# Sequence edits in a minibinder against a bacterial pyrophosphokinase

The target is bacterial 2-amino-4-hydroxy-6-hydroxymethyldihydropteridine pyrophosphokinase.

Target sequence: MCRVFIGLGGNLGEPLARFLEVRQAFADHPQITVVASSPLYRTAPVGGPAGQPDYLNAVLELATRLPPLELLEYCLELERRGGRRREVRWGARTIDIDLLLVDNLICSTSRLTLPHPHLHERSFVLQPLADLAADLIHPRSGRMVSEILTSLPRAAGDIQLQGAW

Starting binder sequence: EIEIELANGRRVALDDDEFLFWIAWMAAHYEDVPDDADERDLRRDARHMRRNRDVVRRAAARNRRLVRRYLRALRRLEERLRQ

A model of the two together, with the target as the first chain:
Amino acid sequence: MCRVFIGLGGNLGEPLARFLEVRQAFADHPQITVVASSPLYRTAPVGGPAGQPDYLNAVLELATRLPPLELLEYCLELERRGGRRREVRWGARTIDIDLLLVDNLICSTSRLTLPHPHLHERSFVLQPLADLAADLIHPRSGRMVSEILTSLPRAAGDIQLQGAW
Amino acid sequence: EIEIELANGRRVALDDDEFLFWIAWMAAHYEDVPDDADERDLRRDARHMRRNRDVVRRAAARNRRLVRRYLRALRRLEERLRQ
């Protein structure tokens, strides 16, 4: 069994409903156990067109024996389910599912990079990750998640705790 | 590119590095089978590894030791499941 962290993000449609469906899908998978869920966080969109809705973000902790590539393929399938719903005509995704960490594995292939390449830059991922595993060591930098989070430039007021889900 | 079959039956094309990584994962993860392992899980895993046995064997020119580890792990699963 490997300890896995999954980032969830979304700002289109009903992102909480999508998060709940995704968490349930992981829980229903015979080879995956959902160990924990972080609180939800709301963040202002960074860059892009004005008027975008705020993002919701959360992190899931899973336990699984699935190879990372097979887990990635399942995450992509779940994203397609969210984006392929009848209310979305252009194939736009209503949820992003990011594979953040698989134990202390370091890997870089054409479709899979672990740890996630932007994890160390994103307070909206690091904050919910820290809620689950603040003392977890980022395998590339050797720094605790909490140390990385506090070292980031001010994201003052951009990340708001929404609560449990 | 090398095509493998996932546990759910879907096929995915892997580049060389991804394929060797996948082989290494399968060999290491199933090399030691706990005594209390669920037999249904072991049967699923053995079937999955068996479906990819021929494609894995074709990697022997690139990494014979890794291919041998994979095949050894599969053989151990099959031995455990024999009645």
């Amino acid at each position: 069994m490997c300890r896995v962290f999954i980032g969830l993000g979304g700002n289109l449609g009903e992102p909480l409903a999508r998060f709940l469906e995704v968490r349930q899908a992981f829980a229903d998978h015979p080879q995956i156990t959902v160990v924990a869920s972080s609180p939800l966080y709301r963040t202002a969109p960074v860059g892009g067109p004005a008027g975008q809705p705020d993002y919701l973000n959360a992190v899931l902790e899973l336990a699984t024996r699935l190879p990372p590539l097979e887990l990635l393929e399942y995450c992509l399938e779940l994203e397609r389910r969210g984006g392929r719903r009848r209310e979305v005509r252009w194939g736009a995704r209503t949820i992003d599912i990011d594979l953040l960490l698989v134990d202390n594995l370091i890997c870089s292939t054409s479709r899979l990079t672990l740890p996630h390449p932007h994890l160390h830059e994103r307070s909206f991922v690091l904050q919910p990750l820290a809620d689950l595993a603040a003392d977890l060591i980022h395998p590339r930098s050797g720094r605790m998640v909490s140390e990385i989070l506090t070292s980031l430039p001010r994201a003052a007021g951009d990340i708001q705790l929404q609560g449990a889900w | 590119e090398i095509e493998i079959e996932l546990a759910n039956g879907r096929r995915v094309a892997l580049d060389d590095d991804e394929f060797l990584f996948w082989i290494a994962w399968m060999a290491a993860h199933y090399e030691d089978v706990p005594d209390d392992a669920d037999e249904r899980d072991l049967r699923r895993d053995a079937r999955h590894m068996r479906r990819n046995r021929d494609v894995v064997r074709r990697a022997a020119a690139r990494n014979r030791r890794l291919v041998r580890r994979y095949l050894r792990a599969l053989r151990r699963l099959e031995e455990r499941l024999r009645q």

All structures and binding outcomes described here are computed predictions rather than measurements.

## 1. p.Ala13Asn/p.Trp25Ile

With p.Ala13Asn/p.Trp25Ile, the binder is expected to bind less tightly than the starting design, which serves as the reference. The edits add an amide to its second strand and remove a large aromatic ring from its first helix. Neither design can be placed reliably on the target, so contacts do not explain the difference. Both edits are dropped.

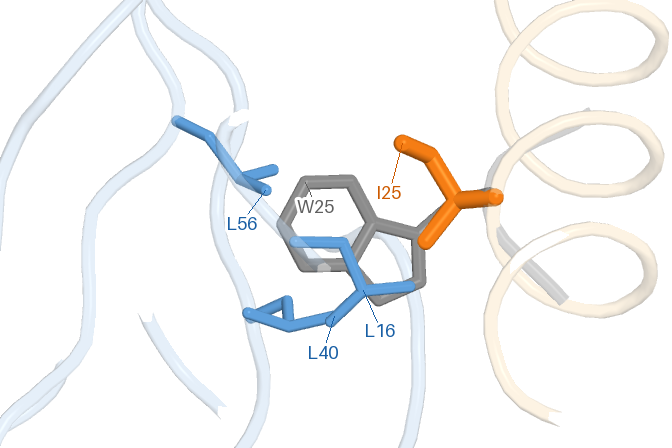
Close-up of p.Trp25Ile with the old binder overlaid on the new pose, showing the old side chain in gray, the new in orange, and target Leu16, Leu40 and Leu56 in blue. The close-ups each come from a single predicted structure, whose polar contacts are dashed; the description keeps to bonds found in a majority of the models.

## 2. p.Val12Leu

Compared with the reference, p.Val12Leu is predicted to enhance affinity greatly. The binder now adopts a defined position, with Leu12 on its second strand resting against Glu73 in a target helix. Leucine reaches one carbon farther than valine, which may let it meet the nonpolar stem of that glutamate. This variant becomes the reference.

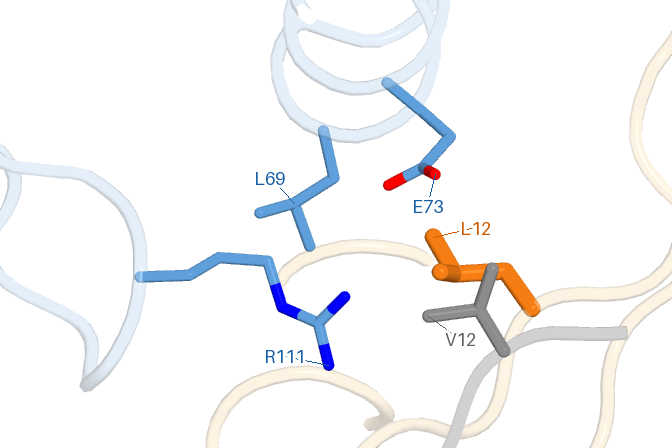
The p.Val12Leu edit with target Leu69, Glu73 and Arg111.

## 3. p.Phe21Asp

The p.Phe21Asp edit is predicted to leave the binder far less able to bind the target. In the binder's first helix, Phe21 covers target Pro68, Leu69, Leu105, Cys107 and Thr109, whereas aspartate only grazes the last two. A short, charged side chain probably suits this largely nonpolar patch poorly. Binder Glu18 also loses target Leu69, and new contacts through binder Leu12 and Trp25 do not compensate. Phe21 is retained.

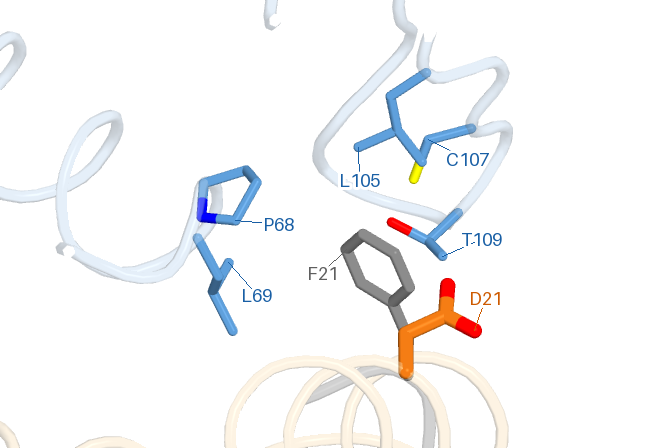
The p.Phe21Asp edit with target Pro68, Leu69, Leu105, Cys107 and Thr109.

## 4. p.Ile4Lys

As a result of p.Ile4Lys, much of the predicted affinity is lost. Ile4, on the binder's first strand, only brushes target Glu70, yet the lysine variant has no reliable placement. So marginal a contact does not explain the loss; isoleucine may instead support the binder's own fold. The reference is unchanged.

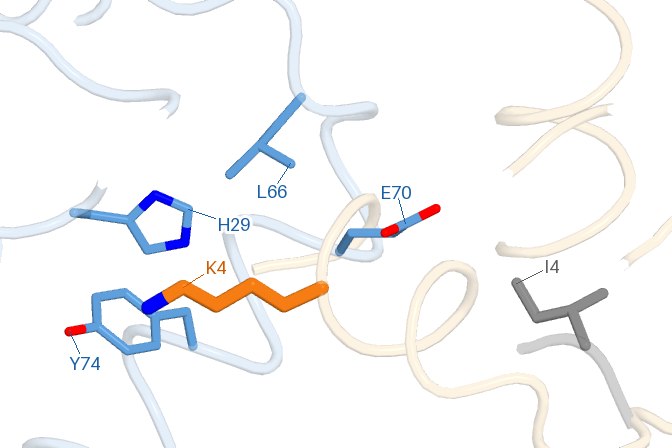
The p.Ile4Lys variant overlaid on the earlier pose, with target His29, Leu66, Glu70 and Tyr74.

## 5. p.His48Val

Swapping in p.His48Val yields a much weaker binder in the prediction. From the binder's second helix, His48 lies against target Pro67 and hydrogen-bonds to target Glu70. Valine maintains neither contact, presumably because it is shorter and lacks a polar group. Binder Ala7 and Met26 also lose their contacts with Glu70 and Pro67, respectively, although binder Arg10 gains a salt bridge to target Glu73. The edit is discarded.

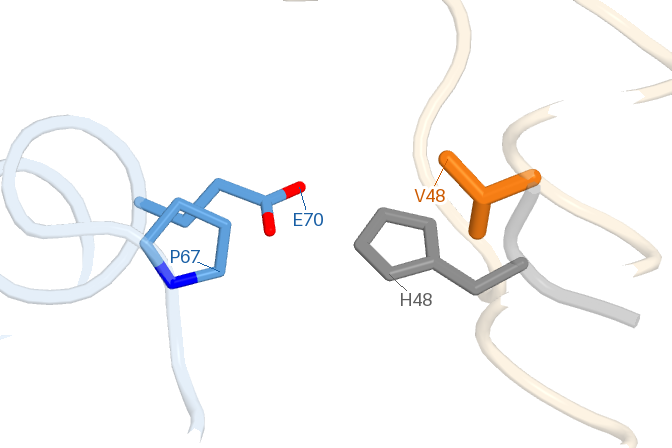
The p.His48Val edit with target Pro67 and Glu70.

## 6. p.Ala7Gln

With p.Ala7Gln, the binder is expected to bind less tightly. This loop residue keeps its backbone hydrogen bond to target Glu70, while the glutamine adds packing there and a hydrogen bond to target Gln31. Elsewhere, binder Glu18 and Phe21 both lose target Leu69, and Phe21 loses target Thr109. These losses along the first helix appear to outweigh the local gain, and the reference stands.

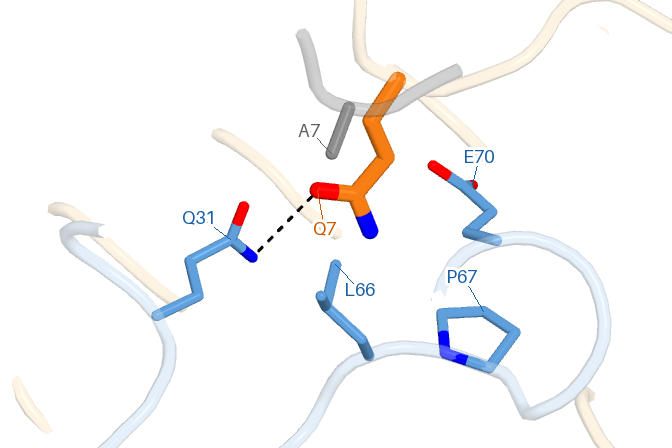
The p.Ala7Gln edit with target Gln31, Leu66, Pro67 and Glu70.

## 7. p.Trp25Leu

Relative to the reference, p.Trp25Leu is predicted to reduce affinity sharply. Binder Trp25 spans target Cys2 and the stretch from Arg65 to Pro68, and with leucine no dependable binding arrangement emerges. Leucine is also hydrophobic, which suggests that this surface needs the breadth of the indole, a ring well suited to lying against prolines. Trp25 stays.

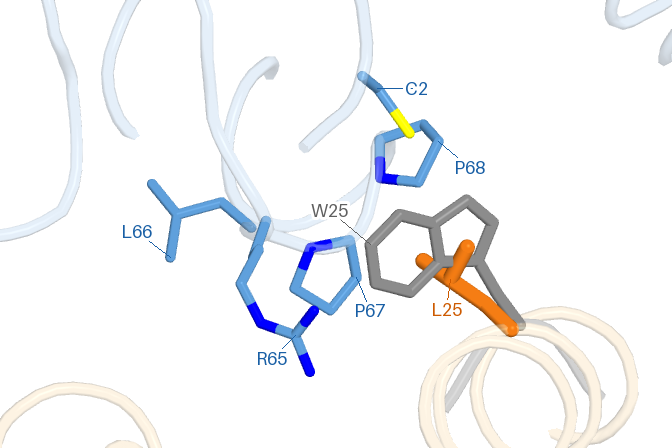
The p.Trp25Leu variant overlaid on the earlier pose, with target Cys2 and Arg65 through Pro68.

## 8. p.Leu14Glu/p.Arg44Thr

The p.Leu14Glu/p.Arg44Thr variant is modelled as far less able to bind. In the reference, binder Leu14 lightly contacts target Leu69 and Arg111, and binder Arg44 leans on target Gln31. The variant's position on the target is uncertain. A new charge on the second strand or a shorter side chain on the second helix could be responsible, but their effects cannot be separated. Neither edit is kept.

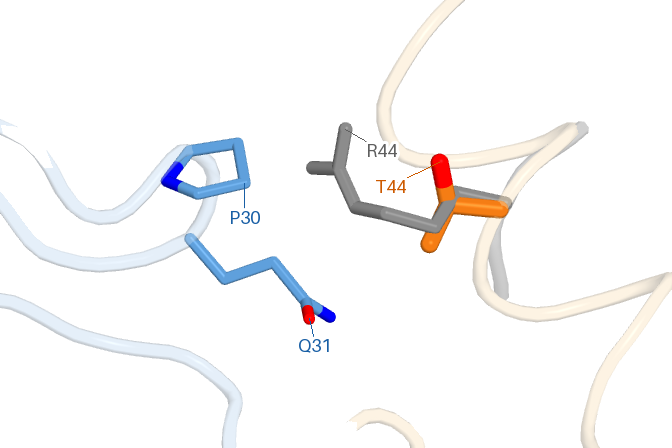
The p.Arg44Thr edit, with the variant overlaid on the earlier pose, beside target Pro30 and Gln31.

## 9. p.Phe21Tyr

As a result of p.Phe21Tyr, predicted affinity falls steeply. Tyrosine keeps target Cys107 and Thr109 but gives up Pro68, Leu69 and Leu105, while binder His29 picks up target Arg65. The added hydroxyl is probably costly to bury among nonpolar residues, so an aromatic ring alone seems insufficient here. The reference keeps phenylalanine.

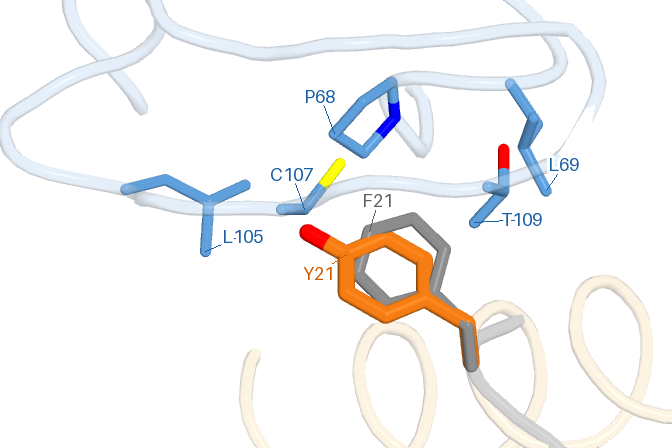
The p.Phe21Tyr edit with target Pro68, Leu69, Leu105, Cys107 and Thr109.

## 10. p.Glu18Thr/p.Arg44Leu

Introducing p.Glu18Thr/p.Arg44Leu is expected to give a much weaker binder. Binder Glu18 contacts target Leu69, Thr109 and Arg111, hydrogen-bonds to Ser110 and the Arg111 backbone, and forms a salt bridge with Arg111. Threonine still touches Arg111 and hydrogen-bonds to Thr109 and Ser110, but has no charge for the salt bridge.

Binder Leu44 fails to hold target Gln31, and binder Trp22 loses target Pro67 and Glu70. The missing salt bridge plausibly contributes, though neither edit is isolated. Both are dropped.

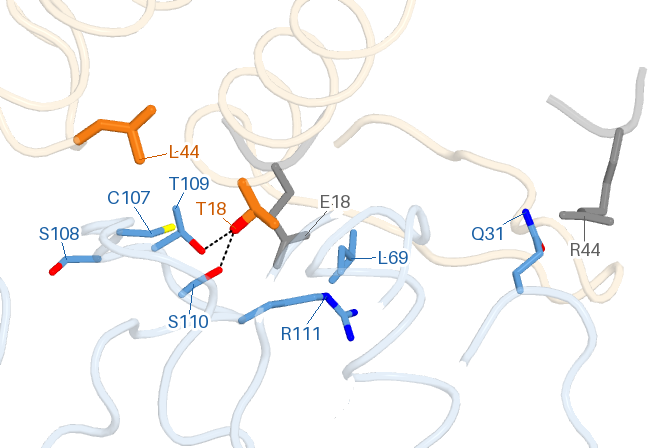
The p.Glu18Thr/p.Arg44Leu edits with target Gln31, Leu69 and Cys107 through Arg111.

## 11. p.Ala7Gln/p.Asp38Ser

With p.Ala7Gln/p.Asp38Ser, the binder is expected to bind less tightly. Binder Gln7 again adds contacts with target Gln31 and Glu70, while binder Glu18 loses target Leu69 and binder Phe21 loses target Leu69 and Leu105. Position 38, in a binder loop, makes no lasting contact as either residue. The resemblance to trial 6 suggests that serine changes little. The reference is unchanged.

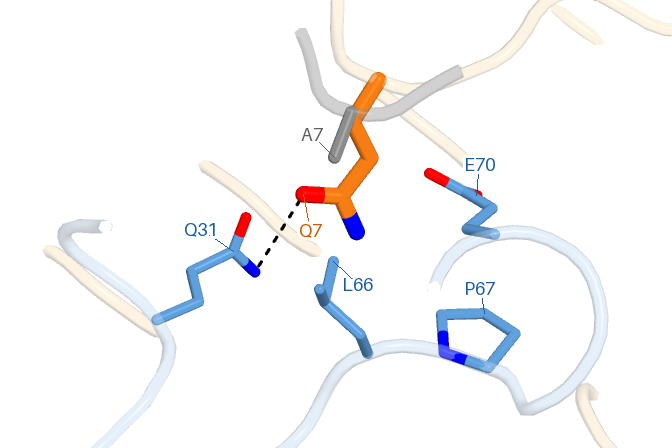
The p.Ala7Gln edit beside target Gln31, Leu66, Pro67 and Glu70.

## 12. p.Leu12Arg/p.Trp22Tyr

Compared with the reference, p.Leu12Arg/p.Trp22Tyr is predicted to reduce affinity greatly. Before the edits, binder Leu12 meets target Glu73, and binder Trp22 lies against target Pro67 while hydrogen-bonding to target Glu70. Afterward, the complex is poorly defined. Arginine may fit badly despite its complementary charge, or tyrosine may miss the indole's bonding geometry; the trial cannot distinguish these. Both edits are discarded.

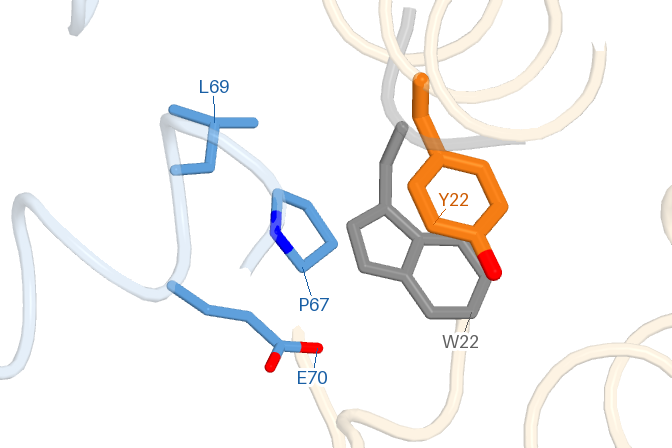
The p.Trp22Tyr edit with target Pro67, Leu69 and Glu70.

## 13. p.His48Tyr

The p.His48Tyr variant is predicted to be far less able to bind the target. Histidine engages target Pro67 and Glu70, whereas tyrosine leaves the binder without a reliable placement. Tyrosine can also donate a hydrogen bond, but from farther out. Together with the valine result, this suggests that both compact size and a well-placed donor matter. Binder His48 is retained.

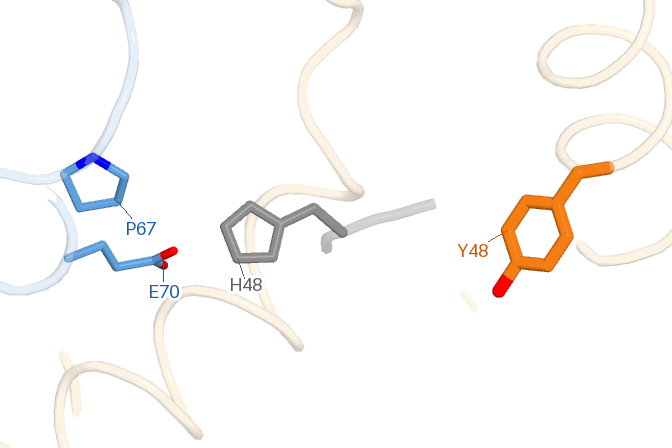
The p.His48Tyr variant overlaid on the earlier pose, with target Pro67 and Glu70.

## 14. p.Ala7Val/p.Leu12Phe

As a result of p.Ala7Val/p.Leu12Phe, much of the computed affinity is lost. The binder shifts, and neither new residue stays in touch with the target. Position 7 loses its backbone hydrogen bond to target Glu70, position 12 leaves target Glu73, and binder Glu18 and Phe21 also shed contacts. Extra bulk at either edited site may prevent the earlier fit. Neither edit is carried forward.

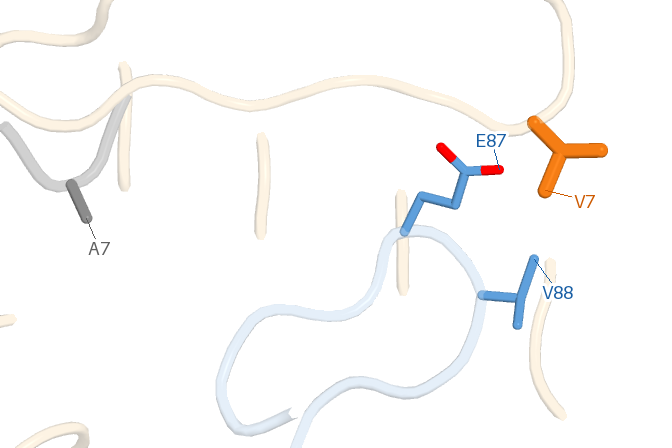
The p.Ala7Val edit, with the old binder overlaid on the new pose, beside target Glu87 and Val88.

## 15. p.Leu6Arg/p.Ala7Gln

Swapping in p.Leu6Arg/p.Ala7Gln is predicted to produce a stronger binder. On the binder's first strand, Leu6 contacts only target Glu70; arginine keeps that contact, extends along target Glu73 and forms a salt bridge with target Glu77. Binder Gln7 preserves the backbone hydrogen bond to Glu70 and rests against target Gln31 and Leu66. At target Arg65, binder Asp41 replaces binder Trp25 and Tyr30, and binder Arg10 no longer sits near the like charge of target Arg80.

Because p.Ala7Gln alone is unfavorable, the gain appears to depend on Arg6, whose long, cationic side chain suits this acidic helix face. Whether it would help without Gln7 is untested. Both edits join p.Val12Leu in the new reference.

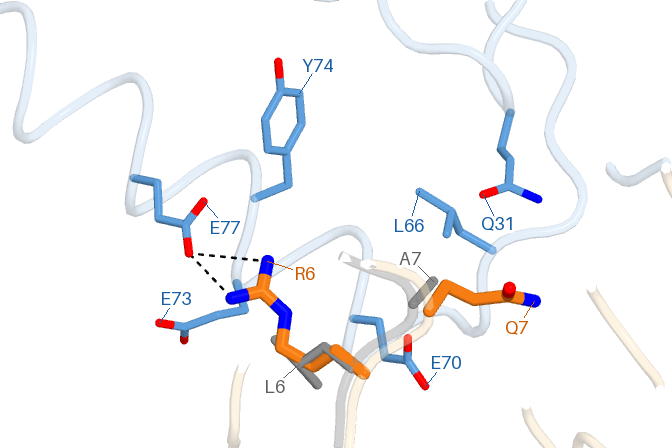
The p.Leu6Arg/p.Ala7Gln edits with target Gln31, Leu66, Glu70, Glu73, Tyr74 and Glu77.

## 16. p.Leu12Asn/p.Asp15Tyr

With p.Leu12Asn/p.Asp15Tyr, the binder is expected to bind far less tightly. In the reference, binder Leu12 adjoins target Glu73, and binder Asp15 hydrogen-bonds from a loop to target Ser110. The variant cannot be positioned with confidence. Lost nonpolar packing at position 12 and a bulky ring at position 15 are both plausible causes. The edits are dropped.

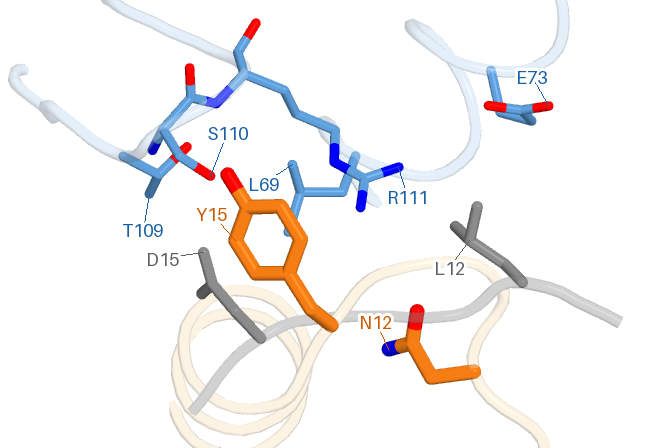
The p.Leu12Asn/p.Asp15Tyr variant overlaid on the earlier pose, with target Leu69, Glu73 and Thr109 through Arg111.

## 17. p.Phe21Thr

Relative to the reference, p.Phe21Thr is predicted to reduce affinity. Phenylalanine here covers target Leu69, Leu105, Cys107 and Thr109, while threonine reaches only Thr109, and binder Glu18 also loses Leu69. As with aspartate and tyrosine, poorer coverage of the nonpolar patch is the likely cause. The penalty is smaller than theirs, although the reference differs. Phe21 is kept.

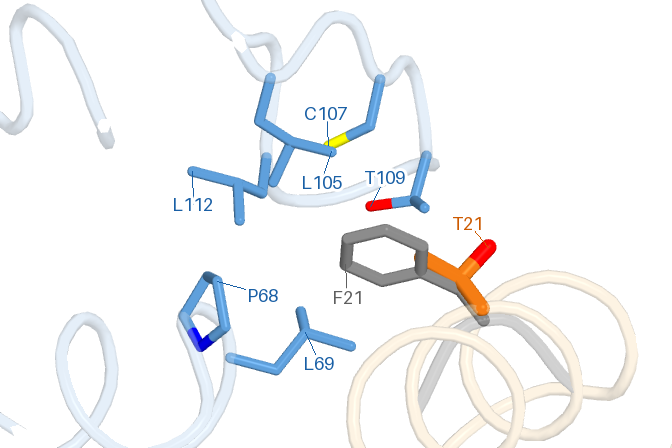
The p.Phe21Thr edit with target Pro68, Leu69, Leu105, Cys107, Thr109 and Leu112.

## Final design and target preferences

The best design comes from trial 15 and carries p.Leu6Arg/p.Ala7Gln/p.Val12Leu. Its interface is confidently modelled, and it is predicted to bind far better than the starting design.

Final binder sequence: EIEIERQNGRRLALDDDEFLFWIAWMAAHYEDVPDDADERDLRRDARHMRRNRDVVRRAAARNRRLVRRYLRALRRLEERLRQ

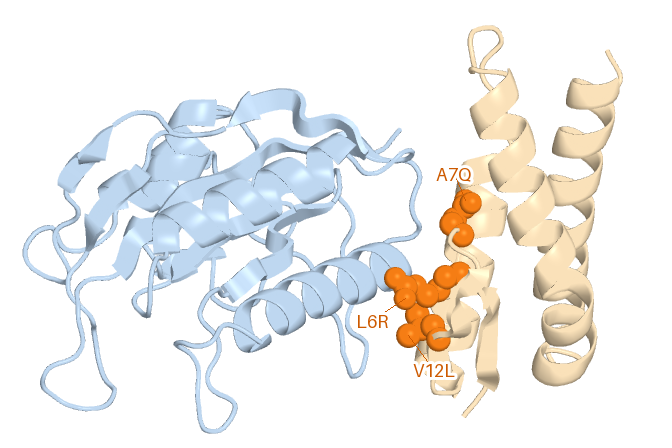
The whole final complex, with the target in pale blue, the binder in pale orange and side chains that differ from the start as orange spheres.

The predictions favor large aromatic residues on the binder's first helix: phenylalanine at position 21 for the patch around target Leu69, Leu105 and Cys107, and tryptophan at 25 for target Cys2 and Leu66 through Pro68. Binder Trp22 and His48 each offer a ring to target Pro67 and a hydrogen bond to target Glu70, though only His48 is tested alone.

Along the target's acidic helix, they favor leucine at binder position 12 against Glu73, and arginine at 6, which joins binder Arg10 in pairing with Glu77. The backbone at binder position 7 holds target Glu70. Acidic binder residues Asp15 and Glu18 engage the target loop at Ser110 and Arg111, with support only from paired edits.

The predictions disfavor smaller or more polar residues at binder position 21, leucine at 25, valine or tyrosine at 48, and lysine at 4. They also tend to disfavor edits that gain a local contact while loosening the first helix from target Leu69 and its neighbors.